The target is a DUF4325 domain-containing protein from Burkholderiales, or possibly one domain of it. Its site consists of a loop and neighboring helices, which a minibinder approaches with its third and fourth helices.

Target sequence: MVNIHIKDLVPSASSYADGEVIFKLISEKVAAGEDVVVSFKEIPATPSAFINSAFVRLLEVTSIQNIQQHLKIVDSTKFINDLIKSRLLFASTRH

Starting binder: SSLPEKVRERVERIRELAEKLEGEELKRKLREIKREFEAEREGYSKHSAAFEMLLIGINELIAAVDGDPEEREFAEPMLELAGKYLVEALEED

This is the structural model for those sequences.
């Protein structure tokens, strides 16, 4: 199990490039079925670009089912949670 | 009118403008509404996270106006959701 604190790695969490930092740390682990916890502590707002590169991009290397089983988002606002879920679901159905 | 009512009215106006306008005219109108929110920023200070997500949503809709049709299809519901969460936060005051 891997624990990632976004604030410690990319303090603003505000760009596609910021999200790529997170993606590179988690992608192989999630694809291999390892549990990964990503914390949004101290990140109250983030744009779609960050969410797309950090999380939605995981669909390039694994299935939505594997992401749902092994990626846990914690300490996030309800809005951020709903945004991540909706973007993942939409992207998974547009393959 | 109250802050929640202002948010509802402006988000509804954005939706109406997006149905009627396109291109640079739509972007100009969206920027005007964004400036109205920014002018009242201090009124949202207790709910800054929800307020910033709303501003991000407006910016993403502006960027999507001339972009891929799918980007707009997602920007509009995202903006409505941001408005809903801001209204809910303000009404809990």
């Amino acid at each position: 199990m891997v624990n990632i604190h976004i604030k410690d790695l990319v303090p603003s969490a505000s760009s596609y490039a910021d999200g790529e930092v997170i993606f590179k740390l988690i992608s192989e682990k999630v694809a291999a079925g390892e549990d990964v916890v990503v914390s949004f502590k101290e990140i109250p707002a983030t744009p779609s670009a960050f969410i797309n590169s950090a999380f939605v991009r995981l669909l390039e290397v694994t299935s939505i089912q594997n992401i749902q089983q092994h990626l846990k988002i914690v300490d996030s606002t309800k809005f951020i949670n709903d945004l991540i879920k909706s973007r993942l679901l939409f992207a998974s159905t547009r393959h | 009118s109250s802050l929640p009512e202002k948010v509802r009215e402006r988000v509804e106006r954005i939706r109406e403008l997006a149905e009627k306008l396109e291109g640079e005219e739509l972007k100009r109108k969206l920027r005007e509404i964004k400036r109205e929110f920014e002018a009242e920023r201090e009124g949202y200070s207790k709910h800054s996270a929800a307020f910033e997500m709303l501003l991000i949503g407006i910016n993403e809709l502006i960027a999507a106006v001339d972009g891929d049709p799918e980007e707009r299809e997602f920007a509009e519901p995202m903006l409505e959701l941001a408005g809903k969460y801001l209204v809910e936060a303000l009404e809990e005051d």

All structures and binding outcomes described here come from computation, not measurement. Each variant is compared with the baseline, the best design up to that point.

Variant A49I/E60R alters binder helix 3, where A49 rests on target P44 and E60 hydrogen-bonds to the side chain and backbone of target S48. It is predicted to lower affinity greatly, and no reliable complex emerges. Arginine replaces a hydrogen-bond acceptor with a long, positive donor, a plausible mismatch, although the bulkier isoleucine may also interfere.

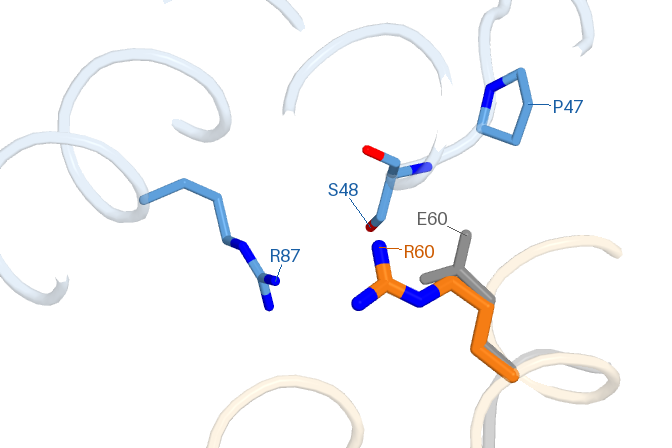
E60R near target P47, S48 and R87, with the old side chain gray, the new one orange and target residues blue. Here and below, any dashes link polar atoms that lie close in one sampled model; a bond that most other predictions lack is treated as absent in the text.

In E52N/Y85F, binder E52 on helix 3 only grazes target A45, while Y85 on helix 4 lies against target F79 and hydrogen-bonds to K78 and D82. Introduced together, the changes severely compromise predicted affinity and leave the placement uncertain. Removing the tyrosine hydroxyl may matter, but cannot be separated from E52N.

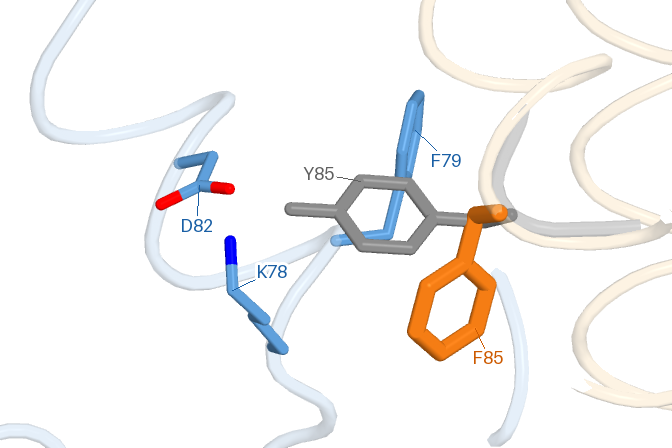
Y85F near target K78, F79 and D82.

F74N replaces a helix 4 ring that leans on target F90. After this change the binder is predicted to bind tighter, and the variant becomes the baseline. N74 hydrogen-bonds to target R87 through both side chain and backbone. Binder M78 also gains target P47 and S48, and binder L81 gains target L83, suggesting that the smaller residue lets the helix settle closer.

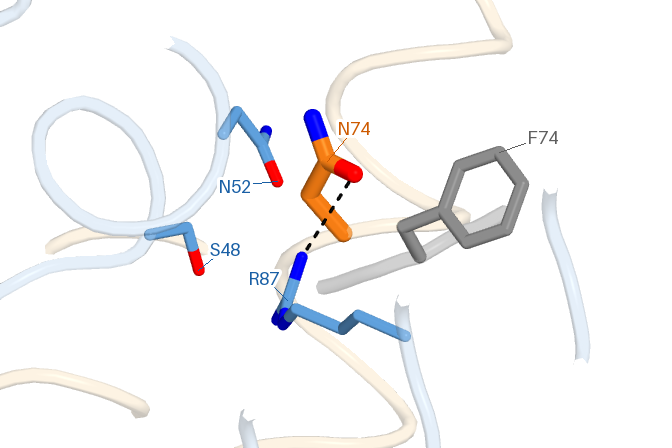
F74N near target S48, N52 and R87.

E60I/L81I changes the binder's partner for target S48 and a helix 4 leucine touching target F79 and L83. With both present, the hold is expected to loosen sharply, and no dependable arrangement is found. Isoleucine cannot reproduce glutamate's side-chain hydrogen bonds, which may explain part of the loss.

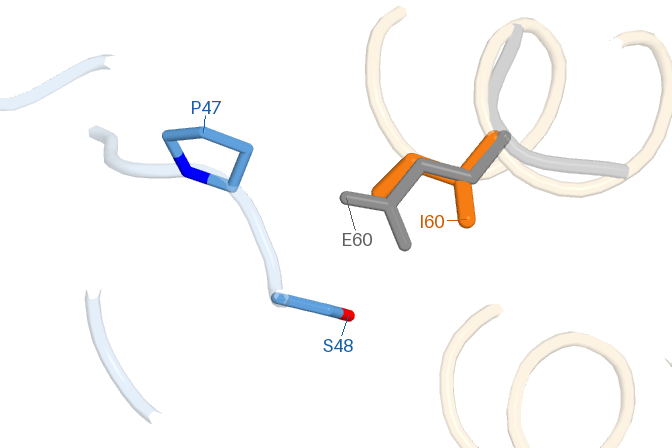
E60I near target P47 and S48.

E52L/M53Q changes neighbors on helix 3: E52 skims target A45, and M53 touches target A45, T46 and F79. The result is a predicted affinity gain, and both changes are kept. L52 now packs against A45, while Q53 retains A45 and F79 and hydrogen-bonds to the T46 backbone. Either could help, since leucine suits a methyl group and an amide can satisfy exposed loop backbone.

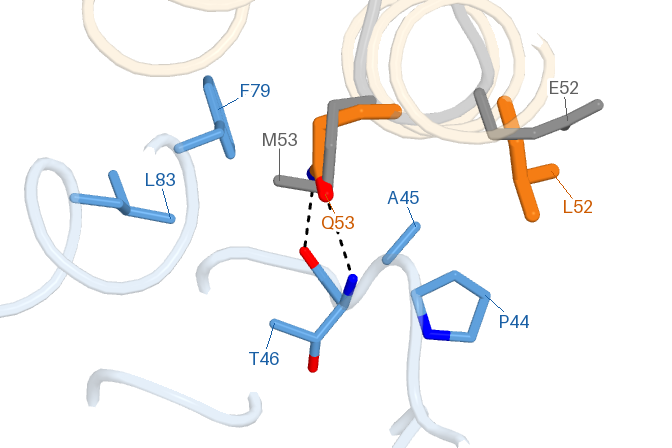
E52L/M53Q near target P44, A45, T46 and F79.

E60D/Y85I shortens binder E60, now also bonded to the backbone of target A49, and removes the tyrosine lying along target K78, F79 and D82. The variant is computed to be strongly affinity-lowering, with no credible binding geometry. Reduced reach and loss of the ring are both possible causes.

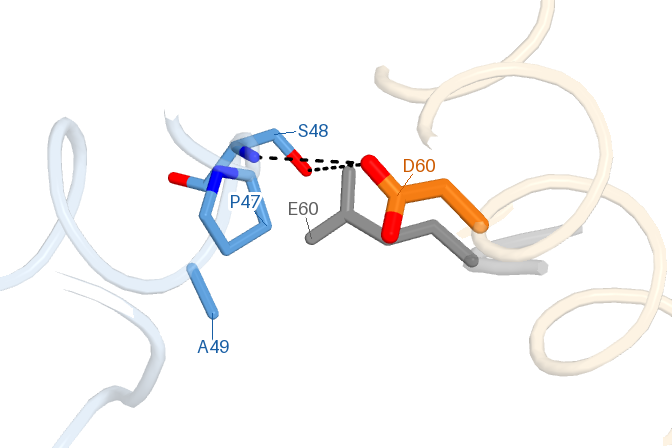
E60D near target P47, S48 and A49.

Q53N/E73D removes one methylene each from binder Q53, bonded to the target T46 backbone, and E73, a helix 4 residue brushing target R87 and R94. Together they compromise predicted affinity. N53 keeps its contacts and adds a bond to the target P44 backbone, while D73 remains marginal, so the contacts do not explain the decline.

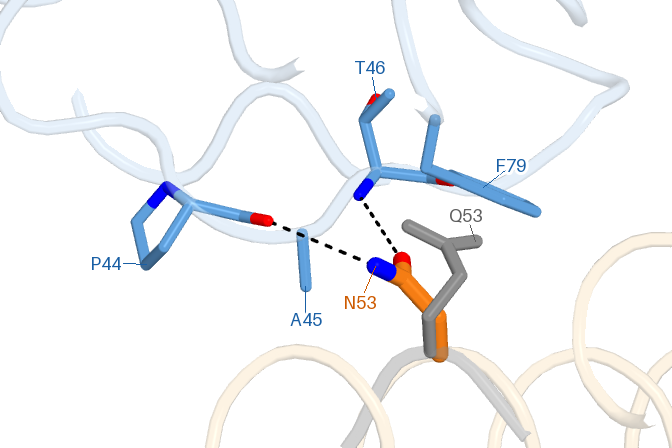
Q53N near target P44, A45, T46 and F79.

P4A lies in binder helix 1, where proline makes no lasting target contact. After this change, the binder is predicted to bind more loosely. Alanine makes no lasting contact either, so any effect is presumably indirect, perhaps through the start of the helix.

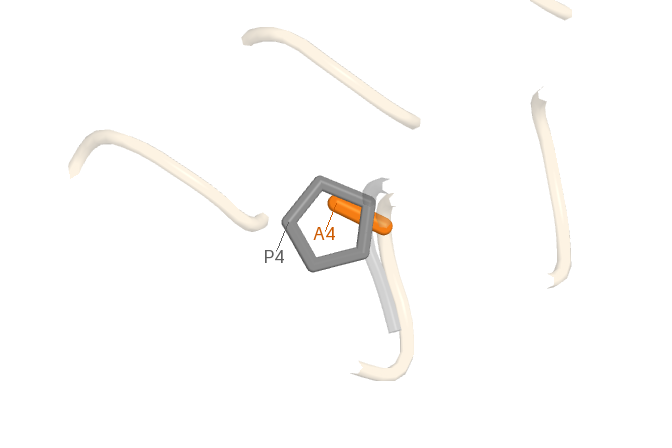
P4A, with no target residue close enough to draw.

N74H exchanges the binder amide bonded to target R87 for an imidazole ring. With histidine present, the hold is expected to loosen. H74 hydrogen-bonds to target N52, packs on R87 and bonds to it through the backbone, so missing contacts are no explanation. Since asparagine outperforms both rings in the predictions, this position may prefer a compact residue.

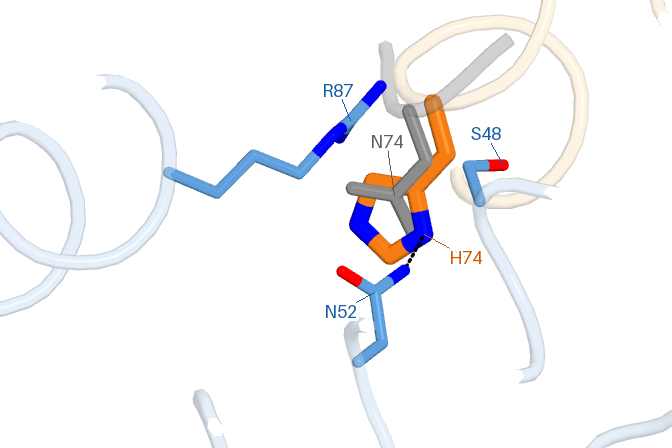
N74H near target S48, N52 and R87.

E73S/L81I changes binder E73, at the fringe of target R87 and R94, and L81, against target F79 and L83. A large affinity loss is predicted. S73 makes no persistent contact, I81 keeps only F79, and binder E60 and M78 each lose contacts. Isoleucine's branch near the backbone may disturb how the helix sits, although neither change is isolated.

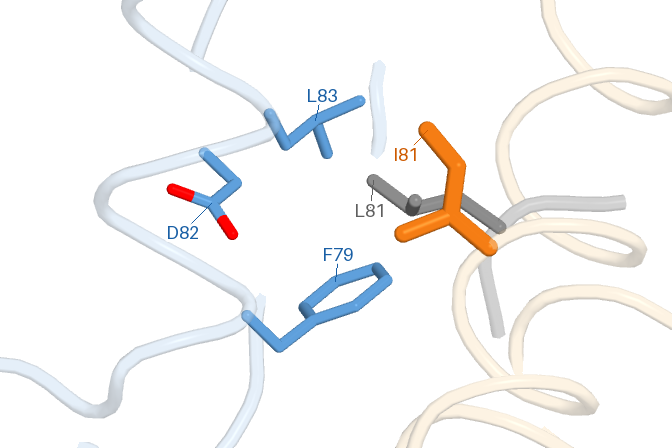
L81I near target F79, D82 and L83.

E60Q neutralizes the binder glutamate that sits against target P47 and bonds to S48 and A49. This variant is predicted to lower affinity drastically and yields no trustworthy complex. Because glutamine is nearly the same size, the charged carboxylate itself appears important, probably as an acceptor for backbone NH groups at the start of the target helix.

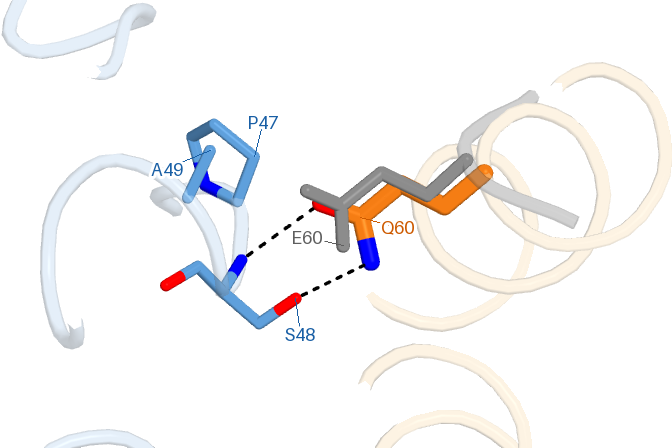
E60Q near target P47, S48 and A49.

E60D/Y85F shortens that same glutamate and strips the hydroxyl from binder Y85, which bonds to target K78 and D82. The pair leaves predicted affinity badly compromised and the binder's position unresolved. Keeping both a negative charge and an aromatic ring seems insufficient.

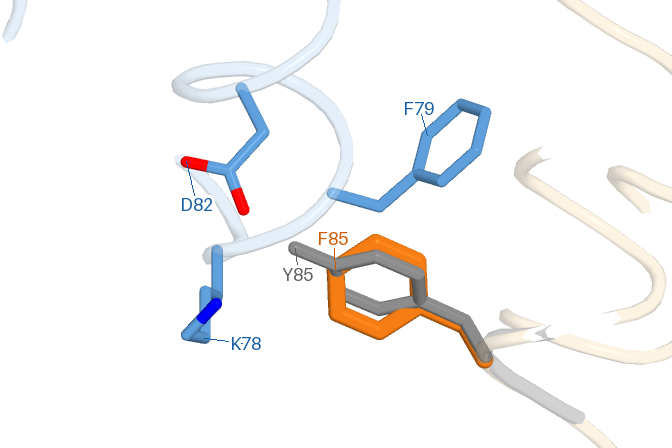
Y85F near target K78, F79 and D82.

P77D/L81K places two charges on helix 4, where P77 scarcely reaches target R87 and L81 touches target F79 and L83. After these changes the binder is predicted to bind much tighter, and they enter the baseline. D77 forms a salt bridge with R87, K81 still packs against F79, and binder N74 now meets R87 through packing and a backbone bond. Charge pairing is a plausible reason, and removing proline may also regularize the helix, but the credit cannot be divided.

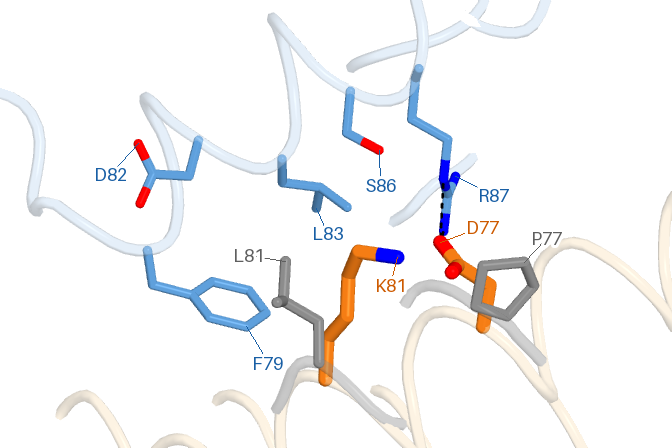
P77D/L81K near target F79, D82, L83, S86 and R87.

Q53N/E73R changes the binder glutamine bonded to target T46 and binder E73, which now rests on target F90. With both present, the hold is expected to loosen greatly. The binder shifts: N53 lacks the T46 bond, R73 finds no stable partner, and N74 loses target R87. Binder E70 and E71 gain salt bridges to target R94 and R87, apparently without compensating. Shorter reach at 53 or repulsion from those arginines could be responsible.

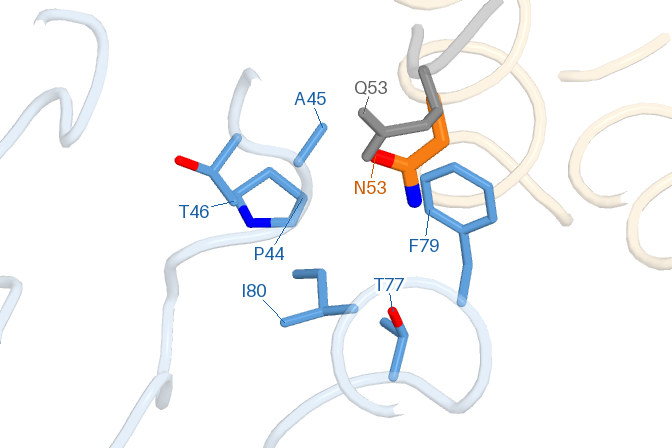
Q53N near target P44, A45, T46 and F79.

A49W/E73G enlarges the binder alanine against target P44 and removes the side chain against target F90. The prediction is a steep loss of affinity, without a convincing complex. Tryptophan may crowd the target loop, and glycine may destabilize helix 4.

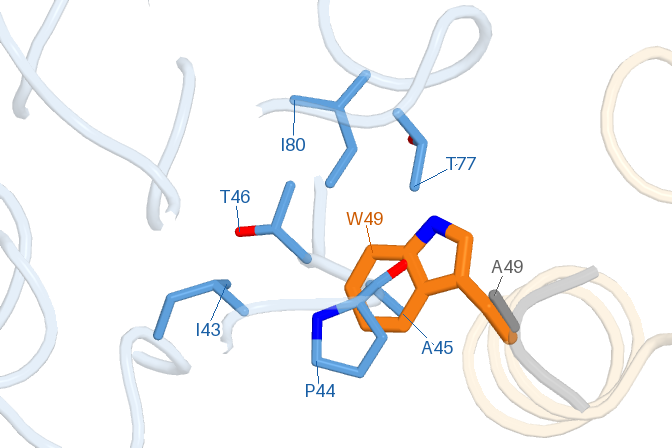
A49W near target I43, P44, A45 and T46.

L21V/D77Q pairs a change in a binder loop that makes no regular target contact with replacement of the aspartate paired to target R87. The variant is computed to be strongly affinity-lowering. Neither new residue holds onto the target, although binder Y85 regains target D82. The missing salt bridge is the likeliest cause, but L21V could affect the fold.

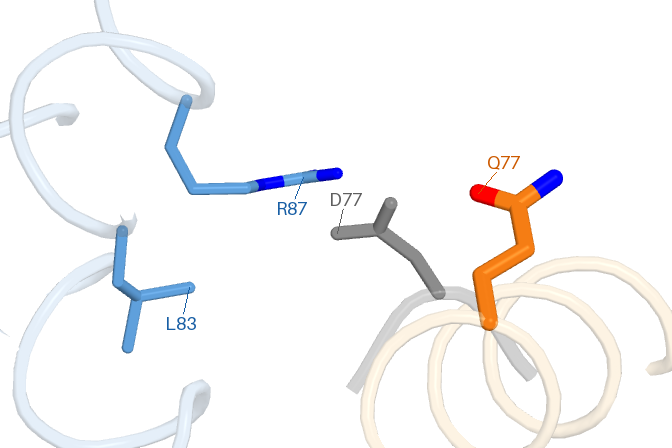
D77Q near target L83 and R87.

E60D, on its own, shortens the binder side chain that packs on target P47 and S48 and hydrogen-bonds to S48. It severely compromises predicted affinity. D60 keeps the hydrogen bonds but no longer packs on S48, while binder A49 loses target P44 and binder N74 loses its backbone bond to target R87. Aspartate may reach its partner only at the expense of the surrounding fit.

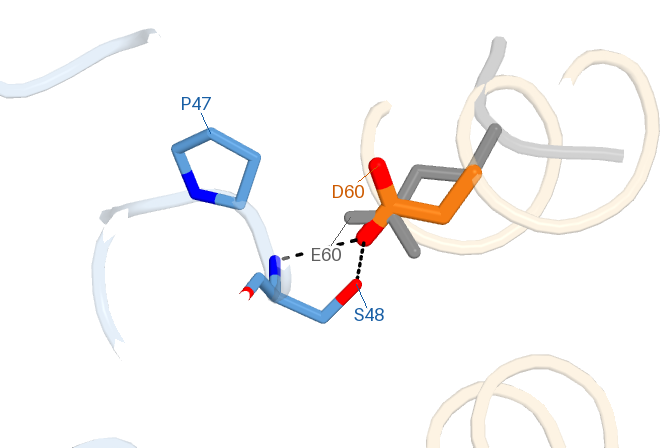
E60D near target P47 and S48.

K81Q/A82V changes two helix 4 residues that both touch target F79. The binder is then predicted to bind far more loosely, and cannot be placed with confidence. Valine may be too bulky beside the ring, or glutamine may be a poor substitute for lysine's long, charged chain.

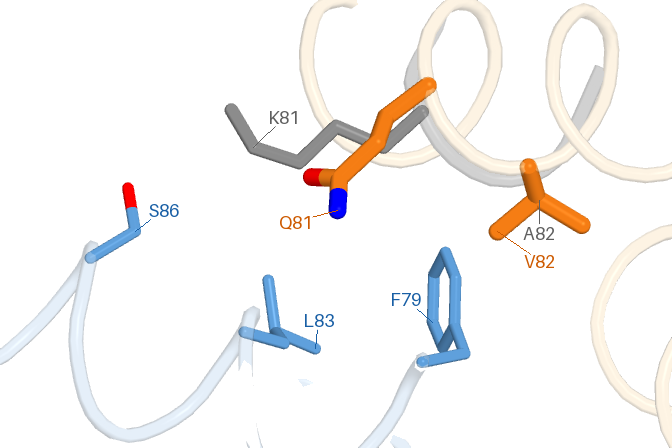
K81Q/A82V near target F79, L83 and S86.

I56Y/Y85F changes the helix 3 isoleucine covering target A45, T46 and P47, and binder Y85, which in this baseline only packs on target F79. With both present, the hold is expected to loosen considerably. Both new residues keep the same partners, and binder E70 gains a salt bridge to target R94, so the contacts leave the loss unexplained.

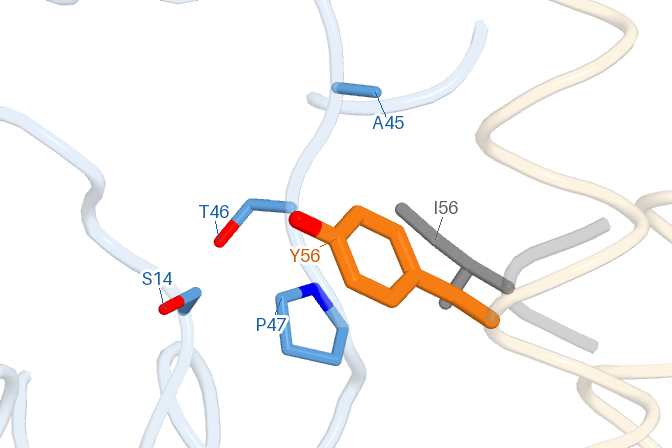
I56Y near target S14, A45, T46 and P47.

The best design carries E52L/M53Q/F74N/P77D/L81K. It is predicted to bind much better than the starting binder, with a confidently modelled interface.

Final binder: SSLPEKVRERVERIRELAEKLEGEELKRKLREIKREFEAEREGYSKHSAAFLQLLIGINELIAAVDGDPEERENAEDMLEKAGKYLVEALEED

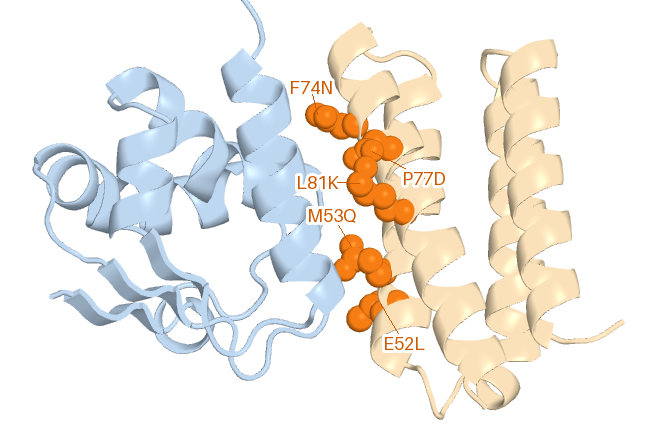
The whole final complex, with the target pale blue, the binder pale orange and side chains that differ from the start as orange spheres.

Against this target, the predictions most clearly favor glutamate at binder position 60, facing target P47 and S48. Both its length and its charge appear necessary. Along the target loop from P44 to P47, they favor the binder's small A49, aliphatic L52 and I56, and Q53, whose amide reaches the backbone. Near target R87, they favor compact, polar N74 and negatively charged D77 on the binder. Target F79 is surrounded by binder Q53, M78, K81, A82 and Y85, which supply mostly nonpolar surface, while binder E73 meets target F90.

The predictions disfavor replacing binder E60, putting a ring at 74 or removing P4. On the weaker evidence of paired changes, they also disfavor extra bulk at binder positions 49, 56 and 82, shortening Q53, neutralizing D77, isoleucine at 81, and replacing E73 or Y85.